Mutating an antibody Fv against a Mucilaginibacter SMI1/KNR4 family protein

The target was an SMI1/KNR4 family protein from Mucilaginibacter, possibly a single domain of it. Its site spanned helices, strands and loops, mixing acidic side chains with hydrophobic patches and a run of glycines.

Target sequence: MENLVGLLSKYGFEPRSQPLALAILAAIPFELPEDYLFYLKNYETFEDFIVSEYVSLWTADELLETNEGFGITENLPNVFGIGGNGGGEFIGIEFLSNGTHRIILSDLVSLEEEYFIEIGKSFSDMLIRLDNGREWFE

Starting Fv: VH: EVKLQQSGAELVKPGASVKLSCTASGFTLTNLYMHWVKQRPGQGLEWIGRISLYDGETKYDPKFQGKATITVDMYSNIAYLRLTSLTSEDTAVYYCGRSYPNGAIFLWGAGTTVTVSS VL: DIELTQSPSSVPVTLGESVSISCRSSTSLLNSKGLQKLYWFLQRPGQSPQLLIYYGSKRKSGVSDRFSGSGSGTDFTLRISRVEAGDFGVYYCLQSNQTPDTFGSGTKLEIK

Predicted starting complex, target first:
């Protein structure tokens, strides 16, 4: 958490002016990872560069609707989309059968596992990789 | 697969108006822009304008001010392009496209052909 | 308005060769955050445009690594290596840095 807070501050994430409503979190059908949940509860929506990649995280109260709207919910039942990169890919949390997760980038149009690229072991690790100048497509 | 569905071809007379539609199948239209792009036969692409699907804010190329009106029905999540006072110069294929507010148009419709003929 | 000038307007290419396509902006597309809202599309005959490159150099998921975008400010290049039959069509650049968004005039890639 301390490393996450440092990265969020470095890149100008804005703290929430109003607490996130508990009903929004209760509607999400996944147990969200602690670091992403911390971000959601404490920070406003982010859209900016982190070094070389543009990151557009989706608004907390629209997460469920956006996942349904892009067809992620129907086509990728173990994935929860959390944002985009401005070019037609989405950033998602993939929940794995062993009870762990990873962060992926994938094609928003074709919604197929063959397009998955791991971009972090966690939300925090994704931000660390970006902070180190790592690009999505190496 | 997510697709943009555009309304069917239009054959119209000079001076008439036409209203084209664009609907996303498989998802709702939030946090994105819907763009409209014109292509005359054998010609390049022309950006007409776009609408925010969140709040309905529009931007237009000044060349289309008074010619084109972009709207959205938030209940049905259908974006529209209305063209007025049609002339032969309006004969074209009209594409809709989706983007993030600061991003590329990453998804395109198949286009709607409008033919203005006397 | 920002004018995008593409060159050449047309280029015949032998399969397997490499080609570069130029897009020049009338004003710099580099904003204060370093974001260059310059995109490349391919329109194959009878099809709608498809995104290849965004932000000047980022390749869309699923696009062959034979395509690369480069450039900064006013001068941008799309490079296609080992041209294949499926690369035939018209290439457009688009900027969204300043309203109105504007397309380049297009570059037609023809198989020689």
């Amino acid at each position: 958490m301390e490393n996450l807070v440092g990265l969020l501050s470095k890149y100008g994430f804005e703290p929430r002016s109003q607490p996130l409503a508990l009903a929004i979190l209760a509607a999400i059908p996944f147990e969200l990872p602690e670091d992403y949940l911390f971000y959601l509860k404490n920070y406003e929506t982010f859209e900016d560069f982190i070094v070389s990649e543009y990151v557009s995280l989706w608004t907390a109260d629209e997460l469920l609707e956006t996942n349904e709207g892009f067809g992620i919910t129907e086509n990728l039942p173990n994935v929860f989309g959390i944002g985009g990169n401005g070019g037609g890919e989405f950033i998602g949390i993939e929940f794995l059968s062993n009870g762990t997760h990873r962060i992926i980038l994938s094609d928003l149009v074709s919604l197929e596992e063959e397009y998955f690229i791991e971009i972090g072991k966690s939300f925090s690790d994704m931000l660390i990789r970006l902070d180190n100048g790592r690009e999505w497509f190496e | 697969e997510v697709k943009l569905q555009q309304s069917g071809a239009e054959l119209v007379k000079p001076g008439a108006s036409v209203k084209l539609s664009c609907t996303a199948s498989g998802f709702t239209l939030t946090n994105l822009y819907m763009h409209w792009v014109k292509q005359r036969p054998g010609q390049g692409l022309e950006w007409i304008g776009r609408i925010s699907l969140y709040d309905g804010e529009t931007k237009y190329d000044p060349k289309f001010q008074g010619k084109a009106t972009i709207t959205v029905d938030m209940y049905s999540n259908i974006a529209y392009l209305r063209l007025t006072s049609l002339t032969s110069e309006d004969t074209a294929v009209y594409y809709c496209g989706r983007s993030y507010p600061n991003g590329a148009i990453f998804l395109w419709g198949a286009g709607t052909t409008v033919t203005v003929s006397s | 308005d920002i004018e995008l000038t593409q060159s050449p307007s047309s280029v015949p290419v032998t399969l397997g060769e490499s080609v570069s396509i130029s897009c020049r902006s009338s004003t710099s597309l580099l904003n204060s955050k370093g974001l260059q809202k310059l995109y490349w599309f391919l329109q194959r005959p009878g099809q709608s445009p498809q995104l290849l490159i965004y932000y000047g150099s980022k390749r869309k998921s699923g696009v062959s690594d034979r395509f690369s975008g480069s450039g900064s400010g006013t001068d941008f290049t799309l490079r296609i290596s080992r041209v294949e039959a499926g690369d035939f069509g018209v290439y457009y650049c688009l900027q969204s840095n300043q309203t109105p968004d504007t397309f380049g005039s297009g570059t037609k890639l023809e198989i020689k």

All structures and binding changes here were predicted by computation, and none was measured. Numbering is sequential along each chain, and "heavy" and "light" mark antibody residues. Each step mutated the template, meaning the best design so far.

In the first step, heavy Gly26→Ser kept predicted affinity at about the template's level. The CDR-H1 glycine had grazed target Glu68 through Gly71, and serine settled against Gly69 to no evident benefit.

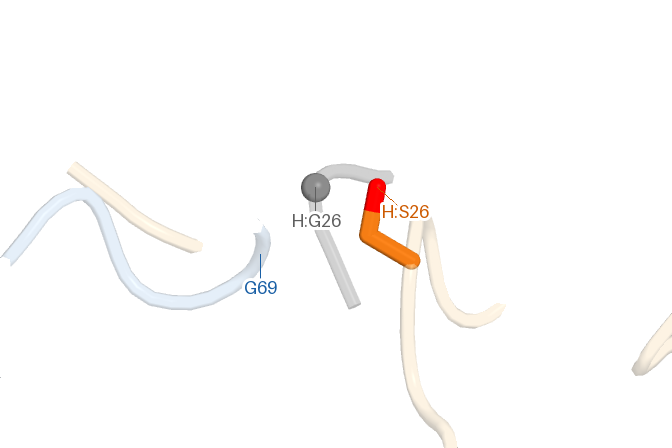
Heavy Gly26→Ser near target Gly69, with the old side chain gray, the new one orange and target residues blue. Throughout, dashed lines are the polar contacts of just the one model drawn; the text counts only contacts that most of the models share.

Next to the template, the heavy Phe27→Lys variant was predicted to bind about equally well. Phenylalanine had rested on target Gly69 and Phe70, with a backbone hydrogen bond to Gly69. Lysine lay against target Glu68 instead, an apparently even trade.

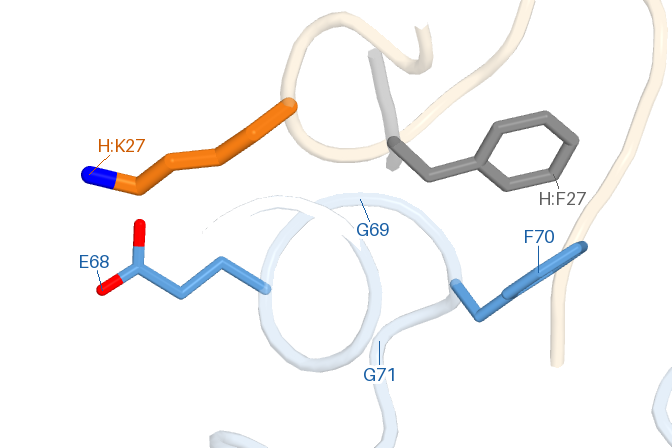
Heavy Phe27→Lys with target Glu68, Gly69 and Phe70.

Heavy Thr28→Phe with heavy Asn31→Arg came out roughly equivalent to the template in modelled binding. Position 28 went from slight contact to a backbone hydrogen bond with target Gly69, and the hydrogen bond from position 31 to target Glu62 became a salt bridge. Neither translated into a net gain.

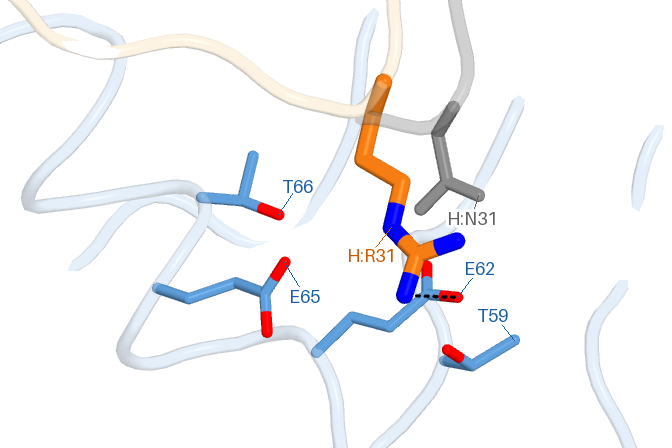
Heavy Asn31→Arg with target Glu62, Glu65 and Thr66.

The variant with heavy Asn31→Asp and light Leu35→Ser was little different from the template in predicted binding. Aspartate traded target Glu62 for a hydrogen bond to Thr59, near the like charge of Glu47. Serine, in CDR-L1, kept target Phe49 but lost target Tyr54. New packing by heavy Pro101 and light Tyr55 may have compensated.

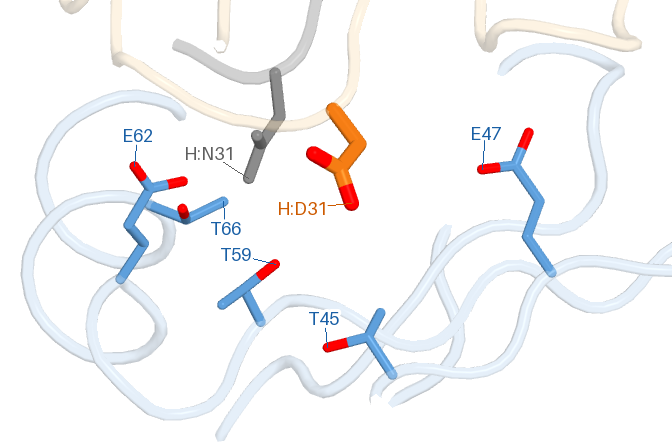
Heavy Asn31→Asp with target Glu47, Thr59 and Glu62.

The next mutation was heavy Leu32→Phe, and predicted binding improved. Both side chains met target Phe70, but an aromatic ring probably fitted it better. Heavy Tyr100 also reached Phe70, and heavy Arg98 gained a hydrogen bond to the target Gly69 backbone, although light Lys58 lost its salt bridge to target Glu135. This variant became the template.

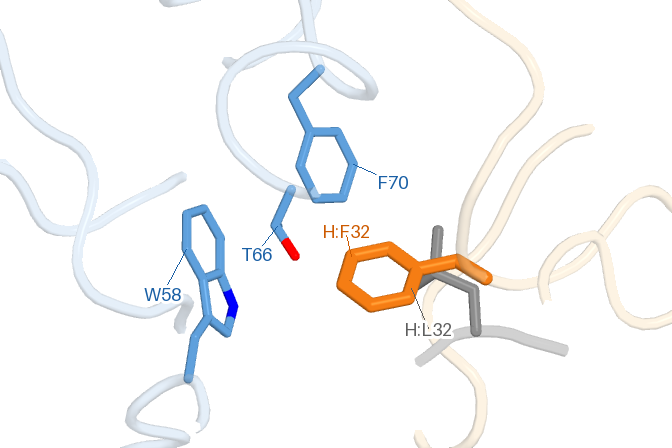
Heavy Leu32→Phe with target Trp58, Thr66 and Phe70.

Against that baseline, heavy Asn31→Lys with heavy Leu107→Arg lowered predicted affinity. Lysine replaced a hydrogen bond, by then to target Thr66, with a salt bridge to Glu62. In CDR-H3, arginine gave up most of leucine's contact with target Val109, and the heavy Arg98 hydrogen bond disappeared. Lost hydrophobic packing was a plausible cost, but neither mutation was tested alone.

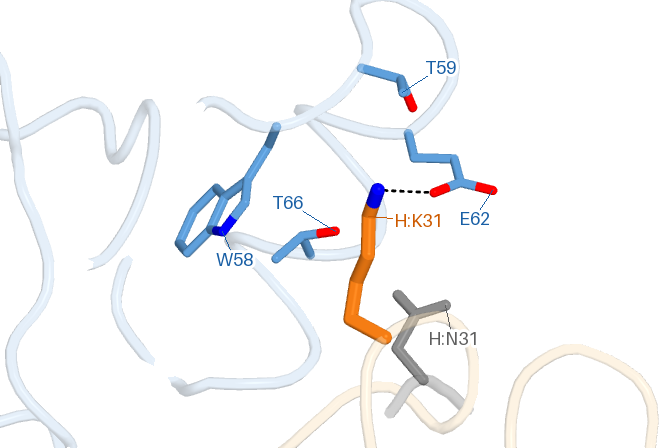
Heavy Asn31→Lys with target Glu62 and Thr66.

The heavy Thr28→Gln variant was expected to bind worse than the template. Both residues only skimmed the target around Glu68 and Gly69. The cost seemed indirect, as heavy Val2, Arg98 and Tyr100 lost contacts with target Val109, Gly69 and Phe70, respectively.

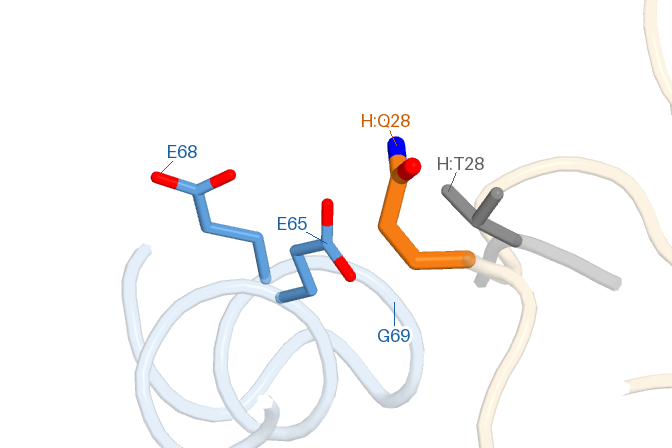
Heavy Thr28→Gln with target Glu65, Glu68 and Gly69.

Heavy Ala104→Phe was far weaker than the template in the prediction. The CDR-H3 alanine had formed a backbone hydrogen bond with target Gly86, and the variant could not be placed reliably on the target. Such a close approach probably left no room for a ring.

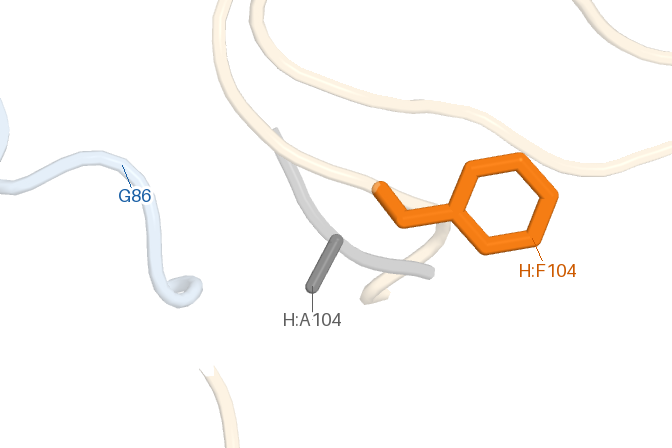
Heavy Ala104→Phe with target Gly86.

The variant with heavy Asn102→Ser and light Leu35→Phe was a weaker predicted binder than the template. Serine preserved the hydrogen bond to target Glu47, and phenylalanine, like leucine, lay against target Phe49 and Tyr54. The contacts did not explain the decline.

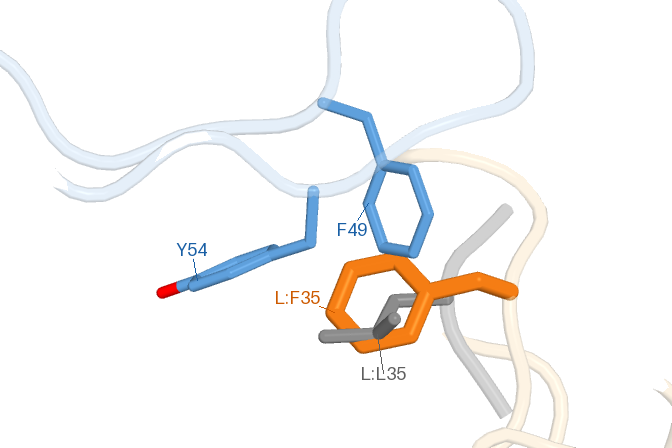
Light Leu35→Phe with target Phe49 and Tyr54.

CDR-H3 then received heavy Pro101→Gln and heavy Phe106→Tyr, and modelled binding was enhanced. Glutamine brushed target Glu47, where proline had made no lasting contact. Tyrosine retained target Gly88 and Leu108 and added Phe70 and Val109. Broader coverage of this hydrophobic patch was an attractive explanation, though the mutations were not separated. Both entered the template.

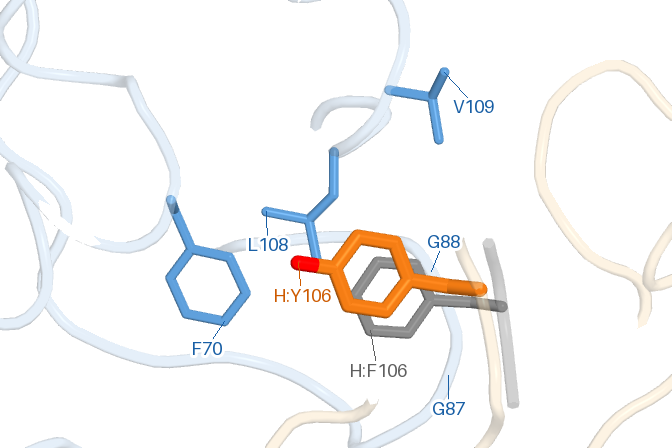
Heavy Phe106→Tyr with target Phe70, Gly88, Leu108 and Val109.

Heavy Asn31→Arg with heavy Met34→Val left predicted affinity near the new baseline. Arginine exchanged the hydrogen bond to target Thr66 for a salt bridge to Glu62, while position 34 stayed out of the interface. Contacts lost by heavy Val2, Thr30 and Arg98 may have cancelled any benefit.

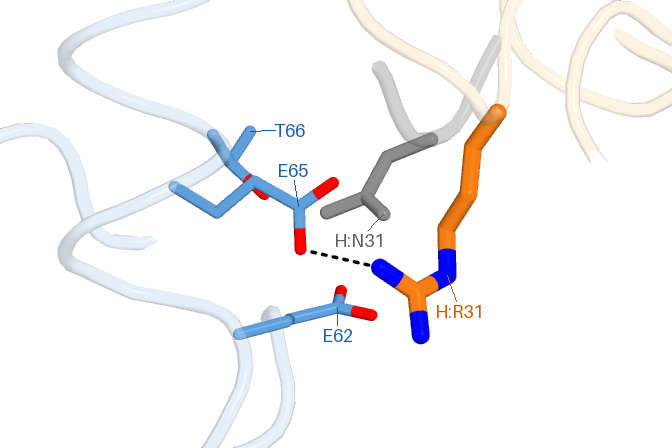
Heavy Asn31→Arg with target Glu62, Glu65 and Thr66.

With heavy Phe27→Ile and light Gly34→Tyr, the Fv was predicted to bind worse than the template. Isoleucine lost target Phe70 and only grazed Glu68 and Gly69. Tyrosine found no steady partner where glycine had skimmed target Phe49, and neighboring light Lys33 lost its hydrogen bond to the target Glu47 backbone. Since lysine had been tolerated at heavy 27, losing that ring was not necessarily the cause.

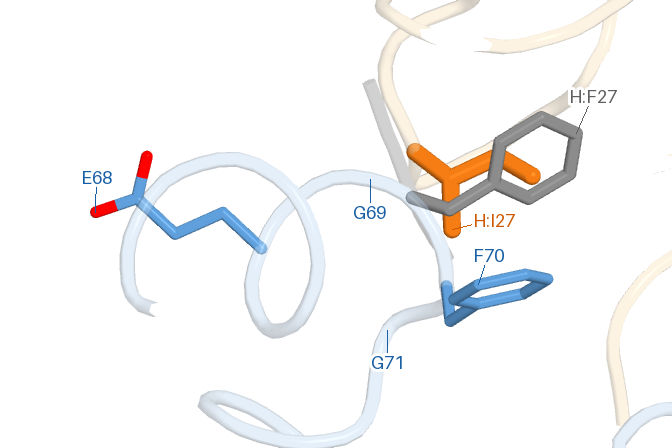
Heavy Phe27→Ile with target Glu68, Gly69 and Phe70.

Heavy Tyr100→Ser with light Tyr55→Arg proved far weaker than the template in computed binding. The heavy tyrosine had covered target Trp58 and Phe70. The light one, in CDR-L2, had lain against target Tyr54 and Gly86 and hydrogen-bonded to the Gly86 backbone. No dependable complex emerged, suggesting that at least one ring was an anchor.

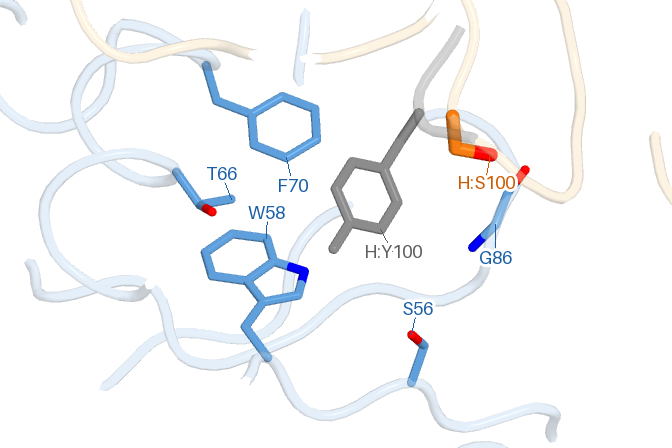
Heavy Tyr100→Ser, overlaid on the earlier pose, with target Trp58, Phe70 and Gly86.

The variant with light Tyr54→Leu and light Ser61→Asn was a far weaker predicted binder than the template. Leucine stayed against the target's glycine loop but could not make the framework tyrosine's hydrogen bonds to target Asn85 and Glu89. Asparagine kept one hydrogen bond to Glu89 but lost serine's backbone bond to it and the bond to target Asp107. The Fv shifted, and heavy Tyr106 left target Phe70 and Leu108. This polar network probably helped set the Fv's orientation.

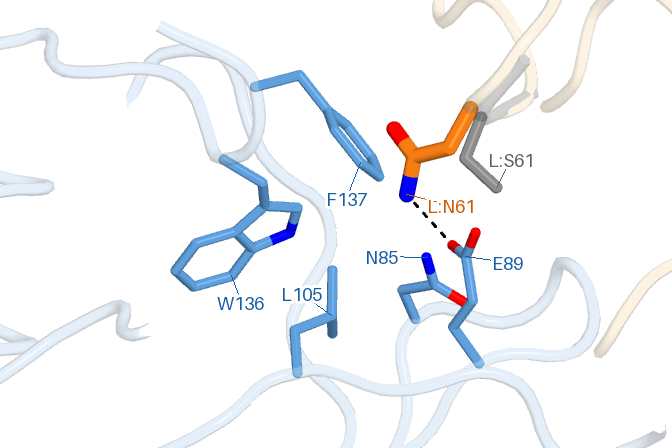
Light Ser61→Asn with target Asn85, Glu89 and Phe137.

Heavy Ala104→Leu came next, and predicted binding was severely impaired. Leucine still touched target Gly87, but the backbone hydrogen bond to Gly86 was gone. As with phenylalanine, bulk seemed to prevent close approach to the glycine loop.

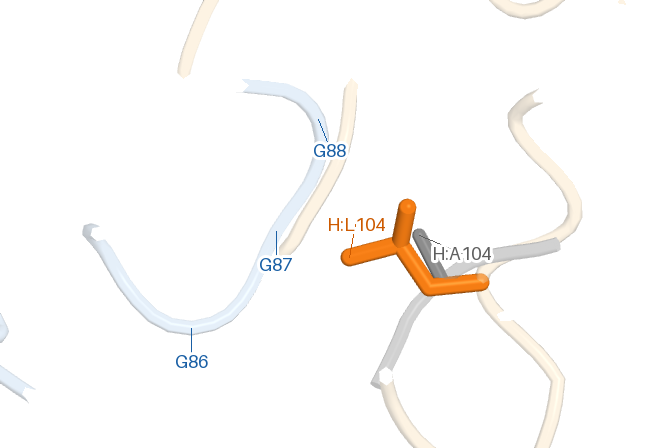
Heavy Ala104→Leu with target Gly86, Gly87 and Gly88.

Relative to the template, heavy Ser52→Asp with heavy Tyr54→Lys raised predicted affinity. Neither residue at CDR-H2 position 52 contacted the target steadily. At 54, a glancing contact with target Glu62 became a salt bridge, and heavy Arg98 came to rest against target Phe70. Charge pairing plausibly helped, though an indirect contribution from the aspartate remained possible. Both mutations were carried forward.

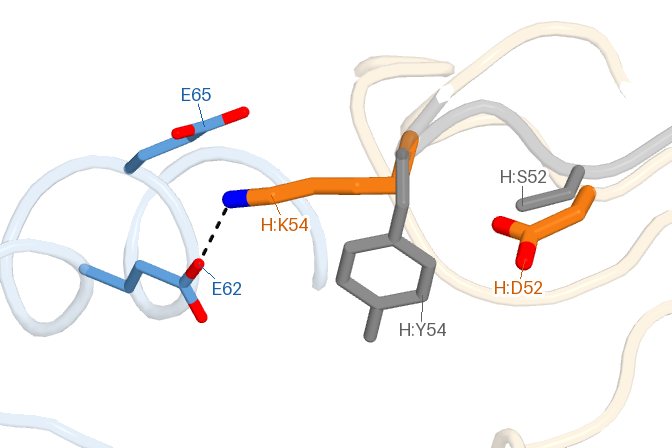
Heavy Ser52→Asp and Tyr54→Lys with target Glu62 and Glu65.

The light Lys58→His variant was predicted to bind worse than this template. Histidine kept the CDR-L2 hydrogen bond to the target Ser52 backbone but, being shorter and mostly uncharged, probably could not sustain the salt bridge to Glu53, which disappeared. The bridge from light Lys60 to target Glu89 and the bond from heavy Ala104 to target Gly86 went too.

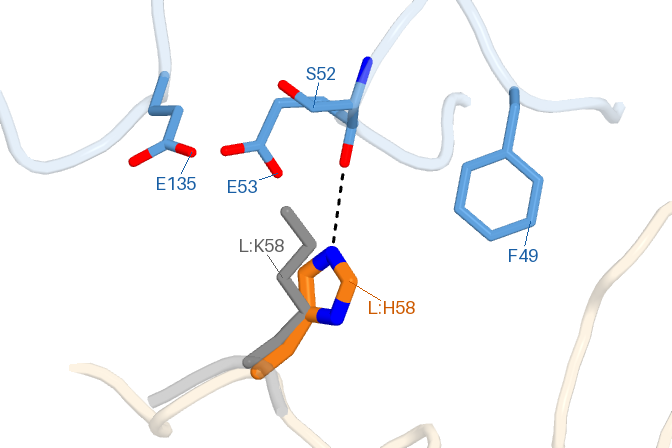
Light Lys58→His with target Ser52, Glu53 and Glu135.

The best design carried Leu32→Phe, Ser52→Asp, Tyr54→Lys, Pro101→Gln and Phe106→Tyr, all in the heavy chain. It was predicted to bind far better than the starting Fv, with a confidently modelled interface.

Final Fv: VH: EVKLQQSGAELVKPGASVKLSCTASGFTLTNFYMHWVKQRPGQGLEWIGRIDLKDGETKYDPKFQGKATITVDMYSNIAYLRLTSLTSEDTAVYYCGRSYQNGAIYLWGAGTTVTVSS VL: DIELTQSPSSVPVTLGESVSISCRSSTSLLNSKGLQKLYWFLQRPGQSPQLLIYYGSKRKSGVSDRFSGSGSGTDFTLRISRVEAGDFGVYYCLQSNQTPDTFGSGTKLEIK

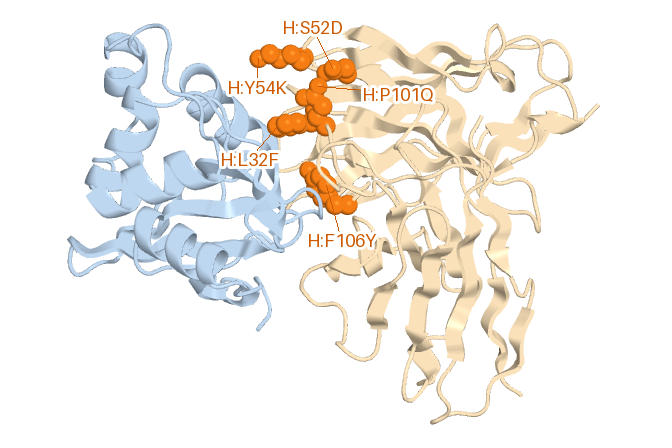
The final complex, with the target pale blue, the Fv pale orange and the changed side chains as orange spheres.

Overall, the predictions favored aromatic side chains around target Phe70 and the nearby Leu108 and Val109: heavy Phe32, Tyr100 and Tyr106, supported by heavy Leu107. At target Gly86 and Gly87 they favored a small residue at heavy 104, alongside light Tyr54 and Tyr55. The target's acidic residues suited lysine at heavy 54 for Glu62, light 58 for Glu53 and light 60 for Glu89 and Asp107, with light Ser61 also hydrogen-bonding to Glu89. Of these preferences, only those at heavy 32, heavy 104 and light 58 rested on single mutations.

The predictions argued against bulk at heavy 104, glutamine at heavy 28, histidine at light 58, and the paired substitutions that removed the interface tyrosines. A salt bridge alone was no guarantee: variants that reached target Glu62 from heavy 31 never improved predicted binding, whereas the one that reached it from heavy 54 did.